A tryptophan in one of the loops of bacterial maltose O-acetyltransferase offers a broad aromatic face to a binder. Here that binder is a nanobody, mutated in successive trials, each made on the best design so far, called the template. All structures and outcomes below are computed, and none comes from an experiment.

Target: MALGGITIEDNVQIGPNVTLLTANHDIKQMNILNTKPIHIKQGAWIGARAIILPGITIGEHAIVGAGSVVTKSVANFDVVAGNPAKVIKRNGESHG

Starting nanobody: QVQLVESGGGLVQPRGSLRLSCAASGFVSSIADVSWYRQAPGKEREMVSTIYIMNGRTNYSDSVKGRFTISRDNAKNTVYLHMNSLKPEDTAVYYCNAMDFYGSPWGQGTQVTVSS

Co-folded model of the target and the binder:
Amino acid sequence: MALGGITIEDNVQIGPNVTLLTANHDIKQMNILNTKPIHIKQGAWIGARAIILPGITIGEHAIVGAGSVVTKSVANFDVVAGNPAKVIKRNGESHG
Amino acid sequence: QVQLVESGGGLVQPRGSLRLSCAASGFVSSIADVSWYRQAPGKEREMVSTIYIMNGRTNYSDSVKGRFTISRDNAKNTVYLHMNSLKPEDTAVYYCNAMDFYGSPWGQGTQVTVSS
Repeated sequence: MALGGITIEDNVQIGPNVTLLTANHDIKQMNILNTKPIHIKQGAWIGARAIILPGITIGEHAIVGAGSVVTKSVANFDVVAGNPAKVIKRNGESHG
Repeated sequence: QVQLVESGGGLVQPRGSLRLSCAASGFVSSIADVSWYRQAPGKEREMVSTIYIMNGRTNYSDSVKGRFTISRDNAKNTVYLHMNSLKPEDTAVYYCNAMDFYGSPWGQGTQVTVSS
């Protein structure tokens, strides 16, 4: 469900069966939808069957491992995996 | 799926050099990055180096910066770890790992032993 909007920048790769959620029901008032946009920035790579929760930004060139549940935004160039997803590699430092 | 096979390990003297290979087979077009990890006896597995496949960007742990270089050969679907100025502390089983669309496969490992 994408009620809150989804922005996907250039050169993003998304594997099959990825779920992008932009709405939650309010726990205290289940008849109310809370919508928060998802932004997937340029060059990000999202593995199959990952679930991205509302309001998440996936940073430039970030990698989300297959089957991950992303509960917090991902910094540029970081690699996250797991449920909940955690940083497993920090690829944001230049090697030069 | 994607399968990884490491090779090139062996016994080497301090300050020597080795080149490890990580050959990828199967559906290799789905690989986002390849990393080398190592595990010494009694220690936790640690990241050594990563190469992004799409743009060639590389990263290194502090313990190997300036001594190790990660590279790839697209024609052979192989990632290399060039190890120079080897130290006894580099003794470990070296593993390659890929971030693939469908999982994160590991190779079987190749032993590197640096002995005086």

Numbering runs sequentially along each chain and follows no antibody scheme. The tryptophan is the target's W45, and the site extends from the loops around Q13, P16 and A48, past I63 and F77, to K89 and N91.

What does A32Y+Y52L do to the starting design? The binder's A32, in CDR1, rests against the target's W45, while Y52, in CDR2, contacts I63 and N91.

Prediction: The variant ranks lower, with no reliable binding pose. Tyrosine may be too bulky for alanine's place, but either mutation could be responsible.

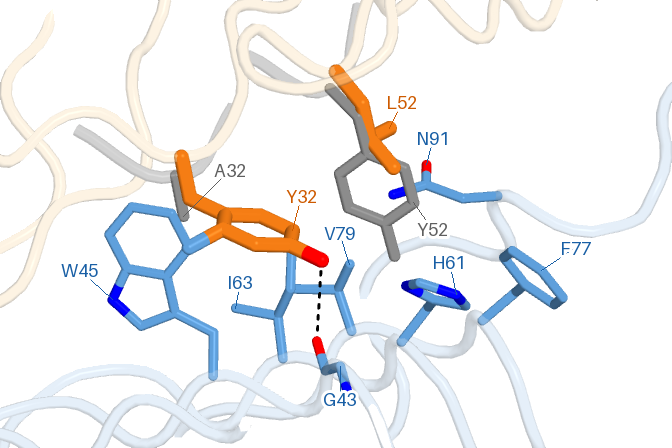
A32Y+Y52L near the target's W45, I63 and N91, with old side chains gray, new ones orange and target residues blue. In every panel, a dashed line is a polar contact in that particular model; the text counts only contacts that most of the models share.

How does D33L compare? The binder's D33, in CDR1, lies against the target's I63 and forms a salt bridge with K89.

Prediction: The ranking is about level, and the template stays. Leucine keeps the I63 contact without the salt bridge. Elsewhere, the binder's N55 gains a hydrogen bond to the target's H61, while its N59 loses one to R90. The charge pair seems dispensable here, or its loss is offset.

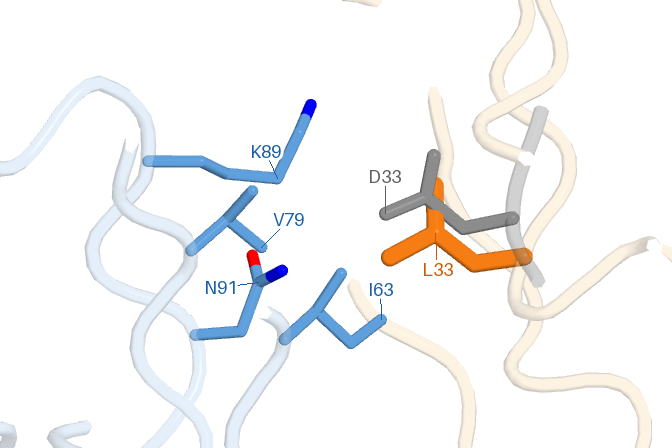
D33L beside the target's I63 and K89.

What happens with N59I+F101L? In CDR2, N59 hydrogen-bonds to the backbone of the target's R90. In CDR3, F101 covers the target's Q13, I14, G15, W45 and I46 and makes a backbone-to-backbone hydrogen bond with A48.

Prediction: This pair ranks higher and becomes the template. I59 only grazes R90 and N91. L101 retains Q13, W45 and the A48 bond, and the binder's M54 now reaches W45. Leucine may fit the loops more comfortably than a rigid ring, though the credit cannot be divided between the mutations.

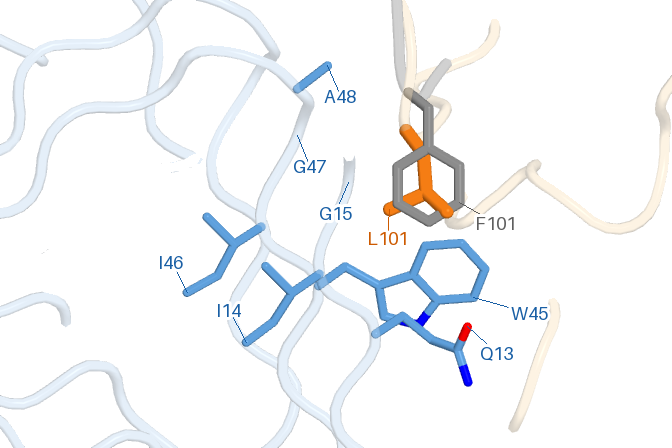
F101L among the target's Q13, G15, W45 and A48.

What does R57Y bring? The binder's R57, in CDR2, lies along the target's F77.

Prediction: The design ranks far higher, so Y57 is carried forward. Tyrosine keeps the F77 contact and adds a hydrogen bond to N91. The backbone of the binder's T58 also bonds to N91, and framework residue M47 meets the target's K89. Tyrosine probably suits this spot because it offers a ring to the aromatic F77 and a polar group to N91.

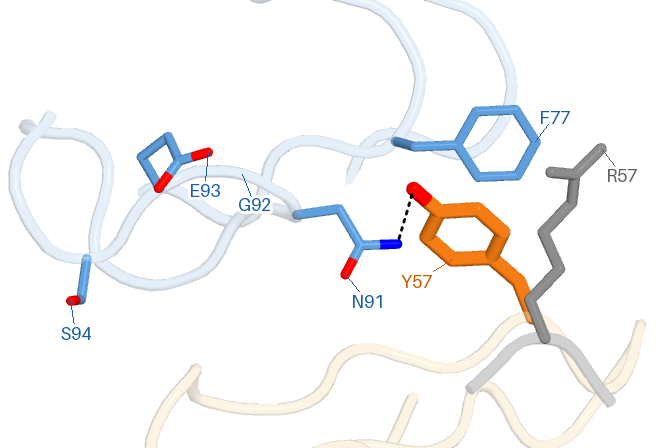
R57Y next to the target's F77 and N91.

How does Y52E fare? In this template, the binder's Y52 touches the target's H61, I63, F77 and V79 and hydrogen-bonds to the F77 backbone.

Prediction: Glutamate ranks lower and is dropped. It leaves that patch to contact N91 and bond to the G92 backbone, while the binder's M47 and T50 lose K89. A carboxylate is costly to bury, which may explain its turning away from a mostly nonpolar surface.

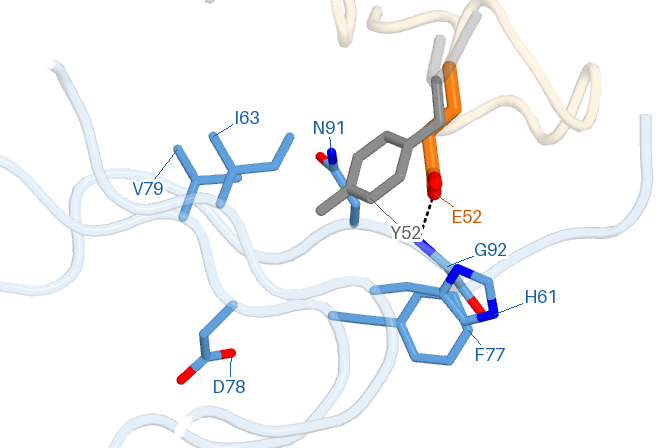
Y52E with the target's I63, F77, V79, N91 and G92.

What follows from L101Y? The binder's L101 sits against the target's Q13 and W45, its backbone bonded to that of A48.

Prediction: The variant ranks far lower, and no dependable pose emerges. Phenylalanine was accommodated here in the starting design, so a ring alone is an unlikely cause. Tyrosine's extra hydroxyl may find neither room nor a partner.

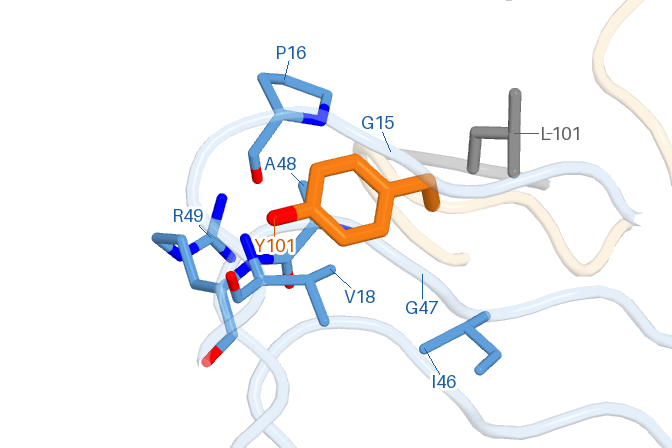
L101Y overlaid on the template's pose, near the target's G15, I46 and A48.

What is the effect of S35D+Y52Q? The binder's S35, in CDR1, hydrogen-bonds to the target's K89, and Y52 covers the patch around I63 and F77.

Prediction: Together they rank far lower. D35 forms a salt bridge with K89, and Q52 touches I63 and bonds to the H61 backbone. However, position 52 loses F77 and V79, the binder's M47 and T50 lose K89, and T58 loses its bond to N91. The new polar contacts apparently fail to repay these losses, though neither mutation is tested alone.

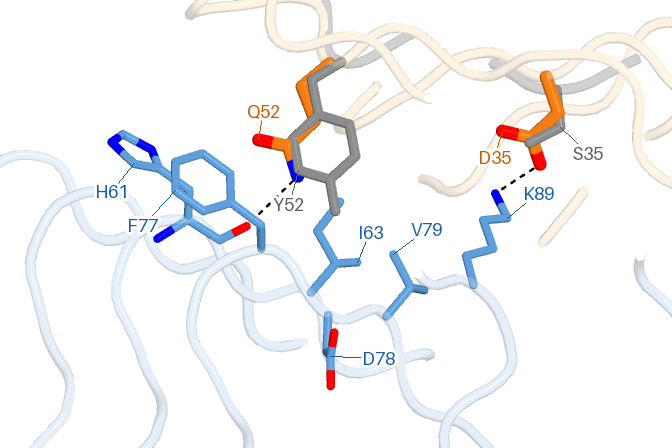
S35D+Y52Q with the target's H61, I63, F77 and K89.

Where does L101I+Y102T land? These CDR3 neighbors work side by side, L101 against the target's Q13 and W45, and Y102 against P16.

Prediction: It ranks far lower, without a trustworthy pose. Both new side chains branch close to the backbone, which could disturb the loop where it bonds to A48, and threonine offers P16 less surface. Which change matters more is unresolved.

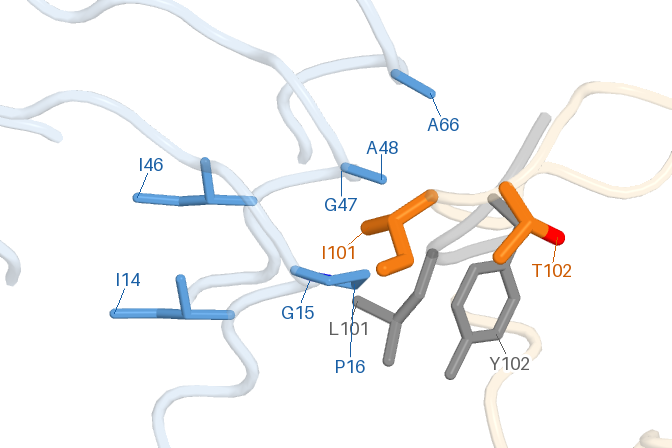
L101I+Y102T superimposed on the template's pose, by the target's G15, P16 and A48.

What does Y52M do? The binder's Y52 still spans the target's H61, I63, F77 and V79, with its hydrogen bond to the F77 backbone.

Prediction: Methionine ranks higher and joins the template. It contacts I63 and F77, giving up H61, V79 and the hydrogen bond. The contacts alone do not explain the gain, but a flexible, nonpolar chain may settle against these hydrophobic residues more easily than tyrosine or glutamate.

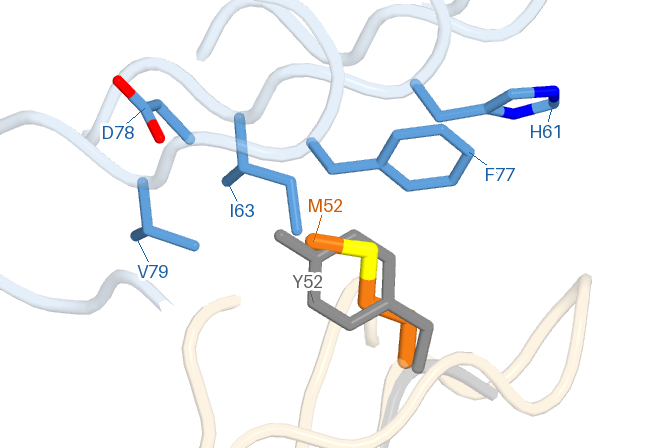
Y52M beside the target's H61, I63, F77 and V79.

How does L101N turn out? The binder's L101 continues to lean on the target's Q13 and W45 and to pair with the A48 backbone.

Prediction: The ranking falls far lower, and the pose becomes uncertain. Asparagine resembles leucine in shape but is polar, which suggests that this position depends on a hydrophobic side chain against W45.

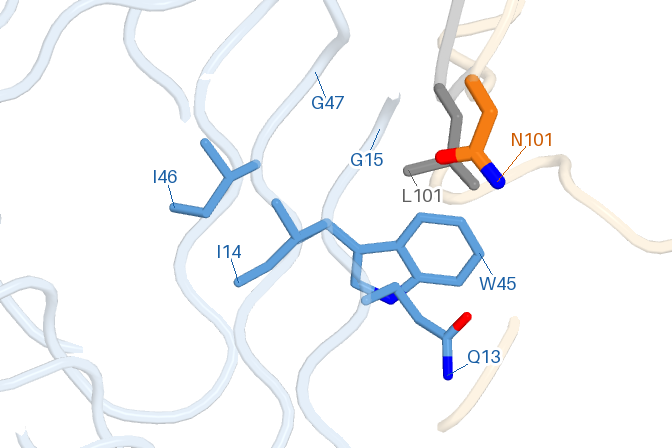
L101N placed on the template's pose, near the target's Q13 and W45.

What about Y102L? The binder's Y102 rests its ring on the target's P16.

Prediction: Leucine ranks lower, so tyrosine stays. L102 only brushes A48 and A66. The binder's L101 takes over P16 but leaves Q13, and M99 loses the target's I88. Aromatic rings often stack well on proline, and removing this one seems to shift CDR3.

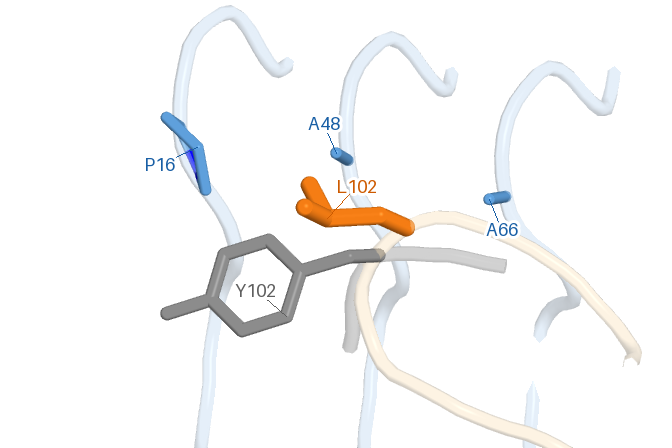
Y102L with the target's P16, A48 and A66.

What comes of S29R? The binder's S29, in CDR1, makes only glancing contact with the target's W45.

Prediction: The ranking is essentially unchanged, and the template keeps serine. Arginine also just skims W45. This position probably faces mostly solvent, where added length and charge matter little.

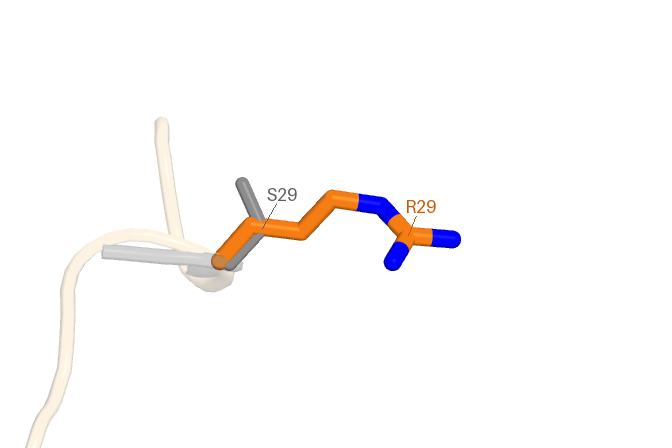
S29R, with no target residue near enough to be drawn.

How does Y57T+Y102E perform? The binder's Y57 contacts the target's F77 and hydrogen-bonds to N91, while Y102 covers P16.

Prediction: The pair ranks far lower and yields no credible pose. Threonine is probably too short to span F77 and N91, and glutamate puts a charge where a ring met proline. Either loss could contribute.

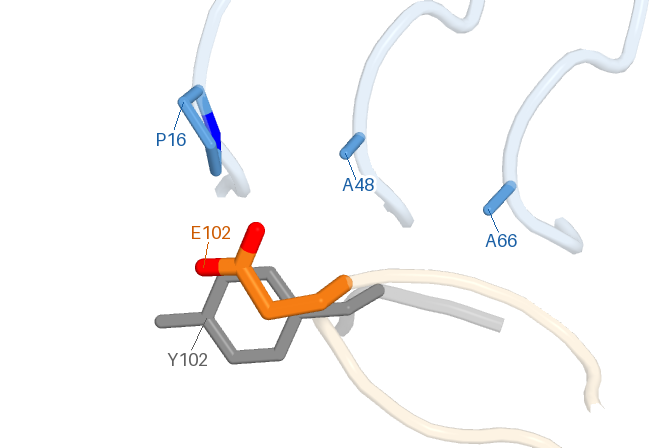
Y102E near the target's P16, A48 and A66.

What does I31F+I59L change? The binder's I31, in CDR1, just reaches the target's W45, and I59 now lies along K89, R90 and N91.

Prediction: This variant ranks far lower. F31 finds no stable contact, while L59 touches the same residues as isoleucine. The binder's M47 loses K89, T58 loses its N91 bond, and M99 moves from V79 to W45. The binder seems to shift as a whole, but the contacts do not show which mutation drives it.

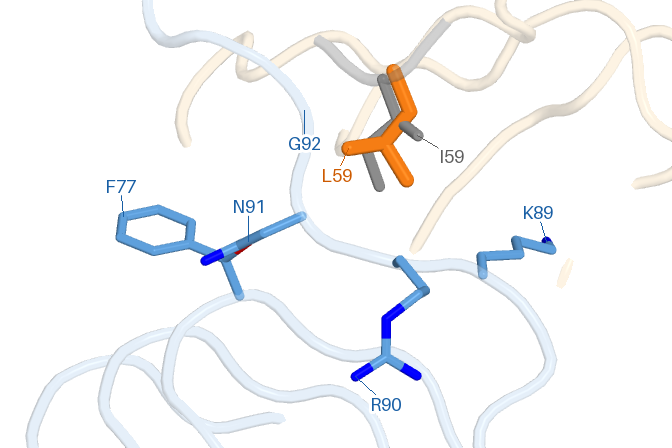
I59L along the target's K89, R90 and N91.

What happens under A32Y+I59N? The binder's A32 sits against the target's W45 and I63. I59, which reverts here to its starting identity, runs beside K89, R90 and N91.

Prediction: It ranks far lower, with no reliable placement on the target. Asparagine at 59 allowed a pose in the starting design, whereas both variants carrying A32Y lack one. Crowding at 32 is therefore the likelier cause, although A32Y is never isolated.

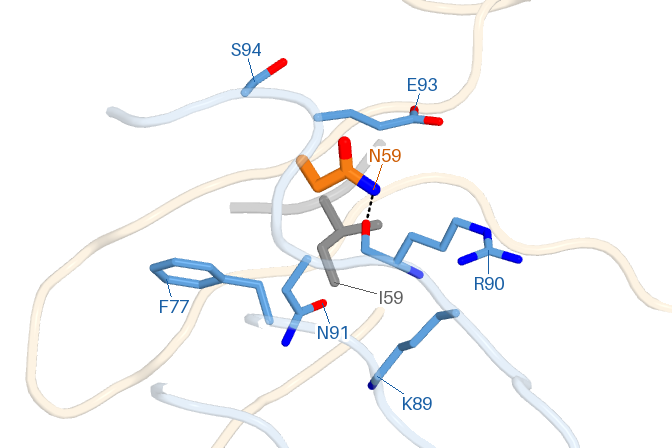
I59N with the target's K89, R90 and N91.

How does A32S+Y57F compare? The binder's A32, next to the target's W45 and I63, gains a hydroxyl. Y57, which touches F77 and bonds to N91, loses one.

Prediction: These small changes rank far lower, leaving the pose in doubt. Phenylalanine's side chain cannot hydrogen-bond to N91, and serine brings a polar group into a nonpolar spot. Both explanations are plausible, and the pair cannot separate them.

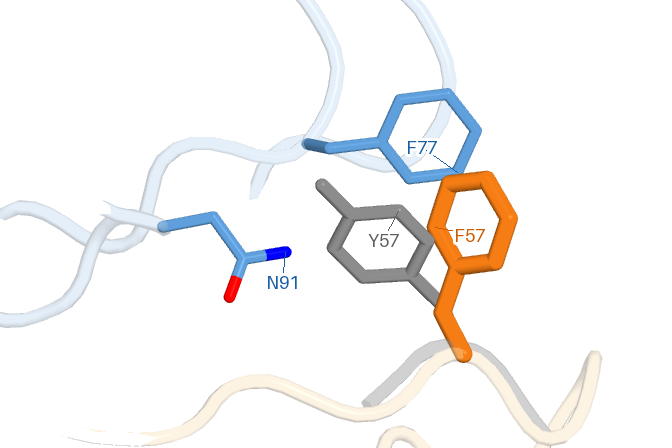
Y57F laid over the template's pose, beside the target's F77 and N91.

What does Y57R do in this template? It restores the starting residue where the binder's Y57 links the target's F77 and N91.

Prediction: Arginine ranks far lower, and tyrosine is retained. R57 still touches F77 but lacks the N91 bond. The binder's M52 loses I63 and F77, and M47 loses K89, suggesting that Y57 also holds its neighbors in place.

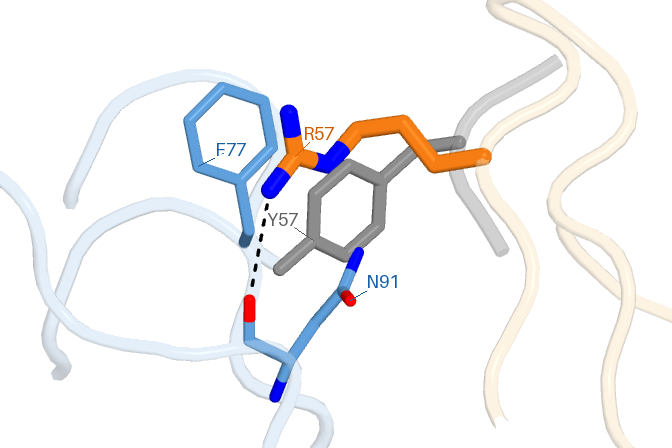
Y57R next to the target's F77 and N91.

The best design overall carries Y52M+R57Y+N59I+F101L. It ranks far higher than the start, and its interface is predicted with confidence.

Final nanobody: QVQLVESGGGLVQPRGSLRLSCAASGFVSSIADVSWYRQAPGKEREMVSTIMIMNGYTIYSDSVKGRFTISRDNAKNTVYLHMNSLKPEDTAVYYCNAMDLYGSPWGQGTQVTVSS

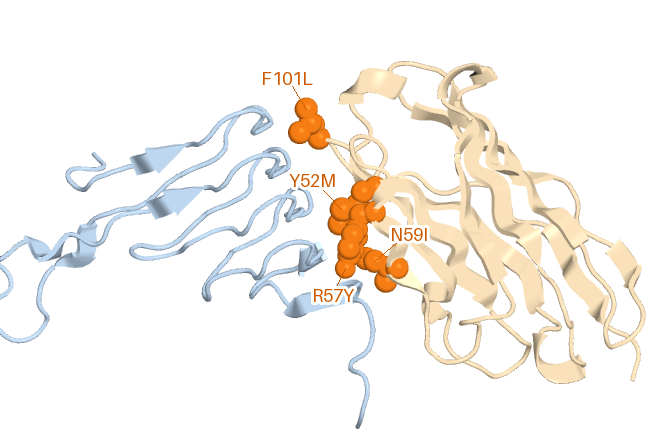
The final complex, with the target pale blue, the binder pale orange and the side chains that differ from the start as orange spheres.

On this target, the predictions favor hydrophobic packing held in place by well-positioned hydrogen bonds. The clearest preference is tyrosine at binder position 57, against the target's F77 and bonded to N91. Nearby, position 52 does best with flexible, nonpolar methionine on I63 and F77. In CDR3, the predictions favor leucine at 101, against Q13 and W45 with its backbone bonded to A48, and tyrosine at 102 over P16.

Alanine at 32 and isoleucine at 59 are worth keeping, though that evidence comes only from paired mutations. The target's K89 is met by the binder's D33, S35, M47, T50 and I59, yet salt bridges to it show no clear predicted benefit. Position 29 tolerates arginine without gain.

The predictions argue against glutamate at 52, arginine at 57, tyrosine or asparagine at 101 and giving up the ring at 102, and more tentatively against bulk at 32.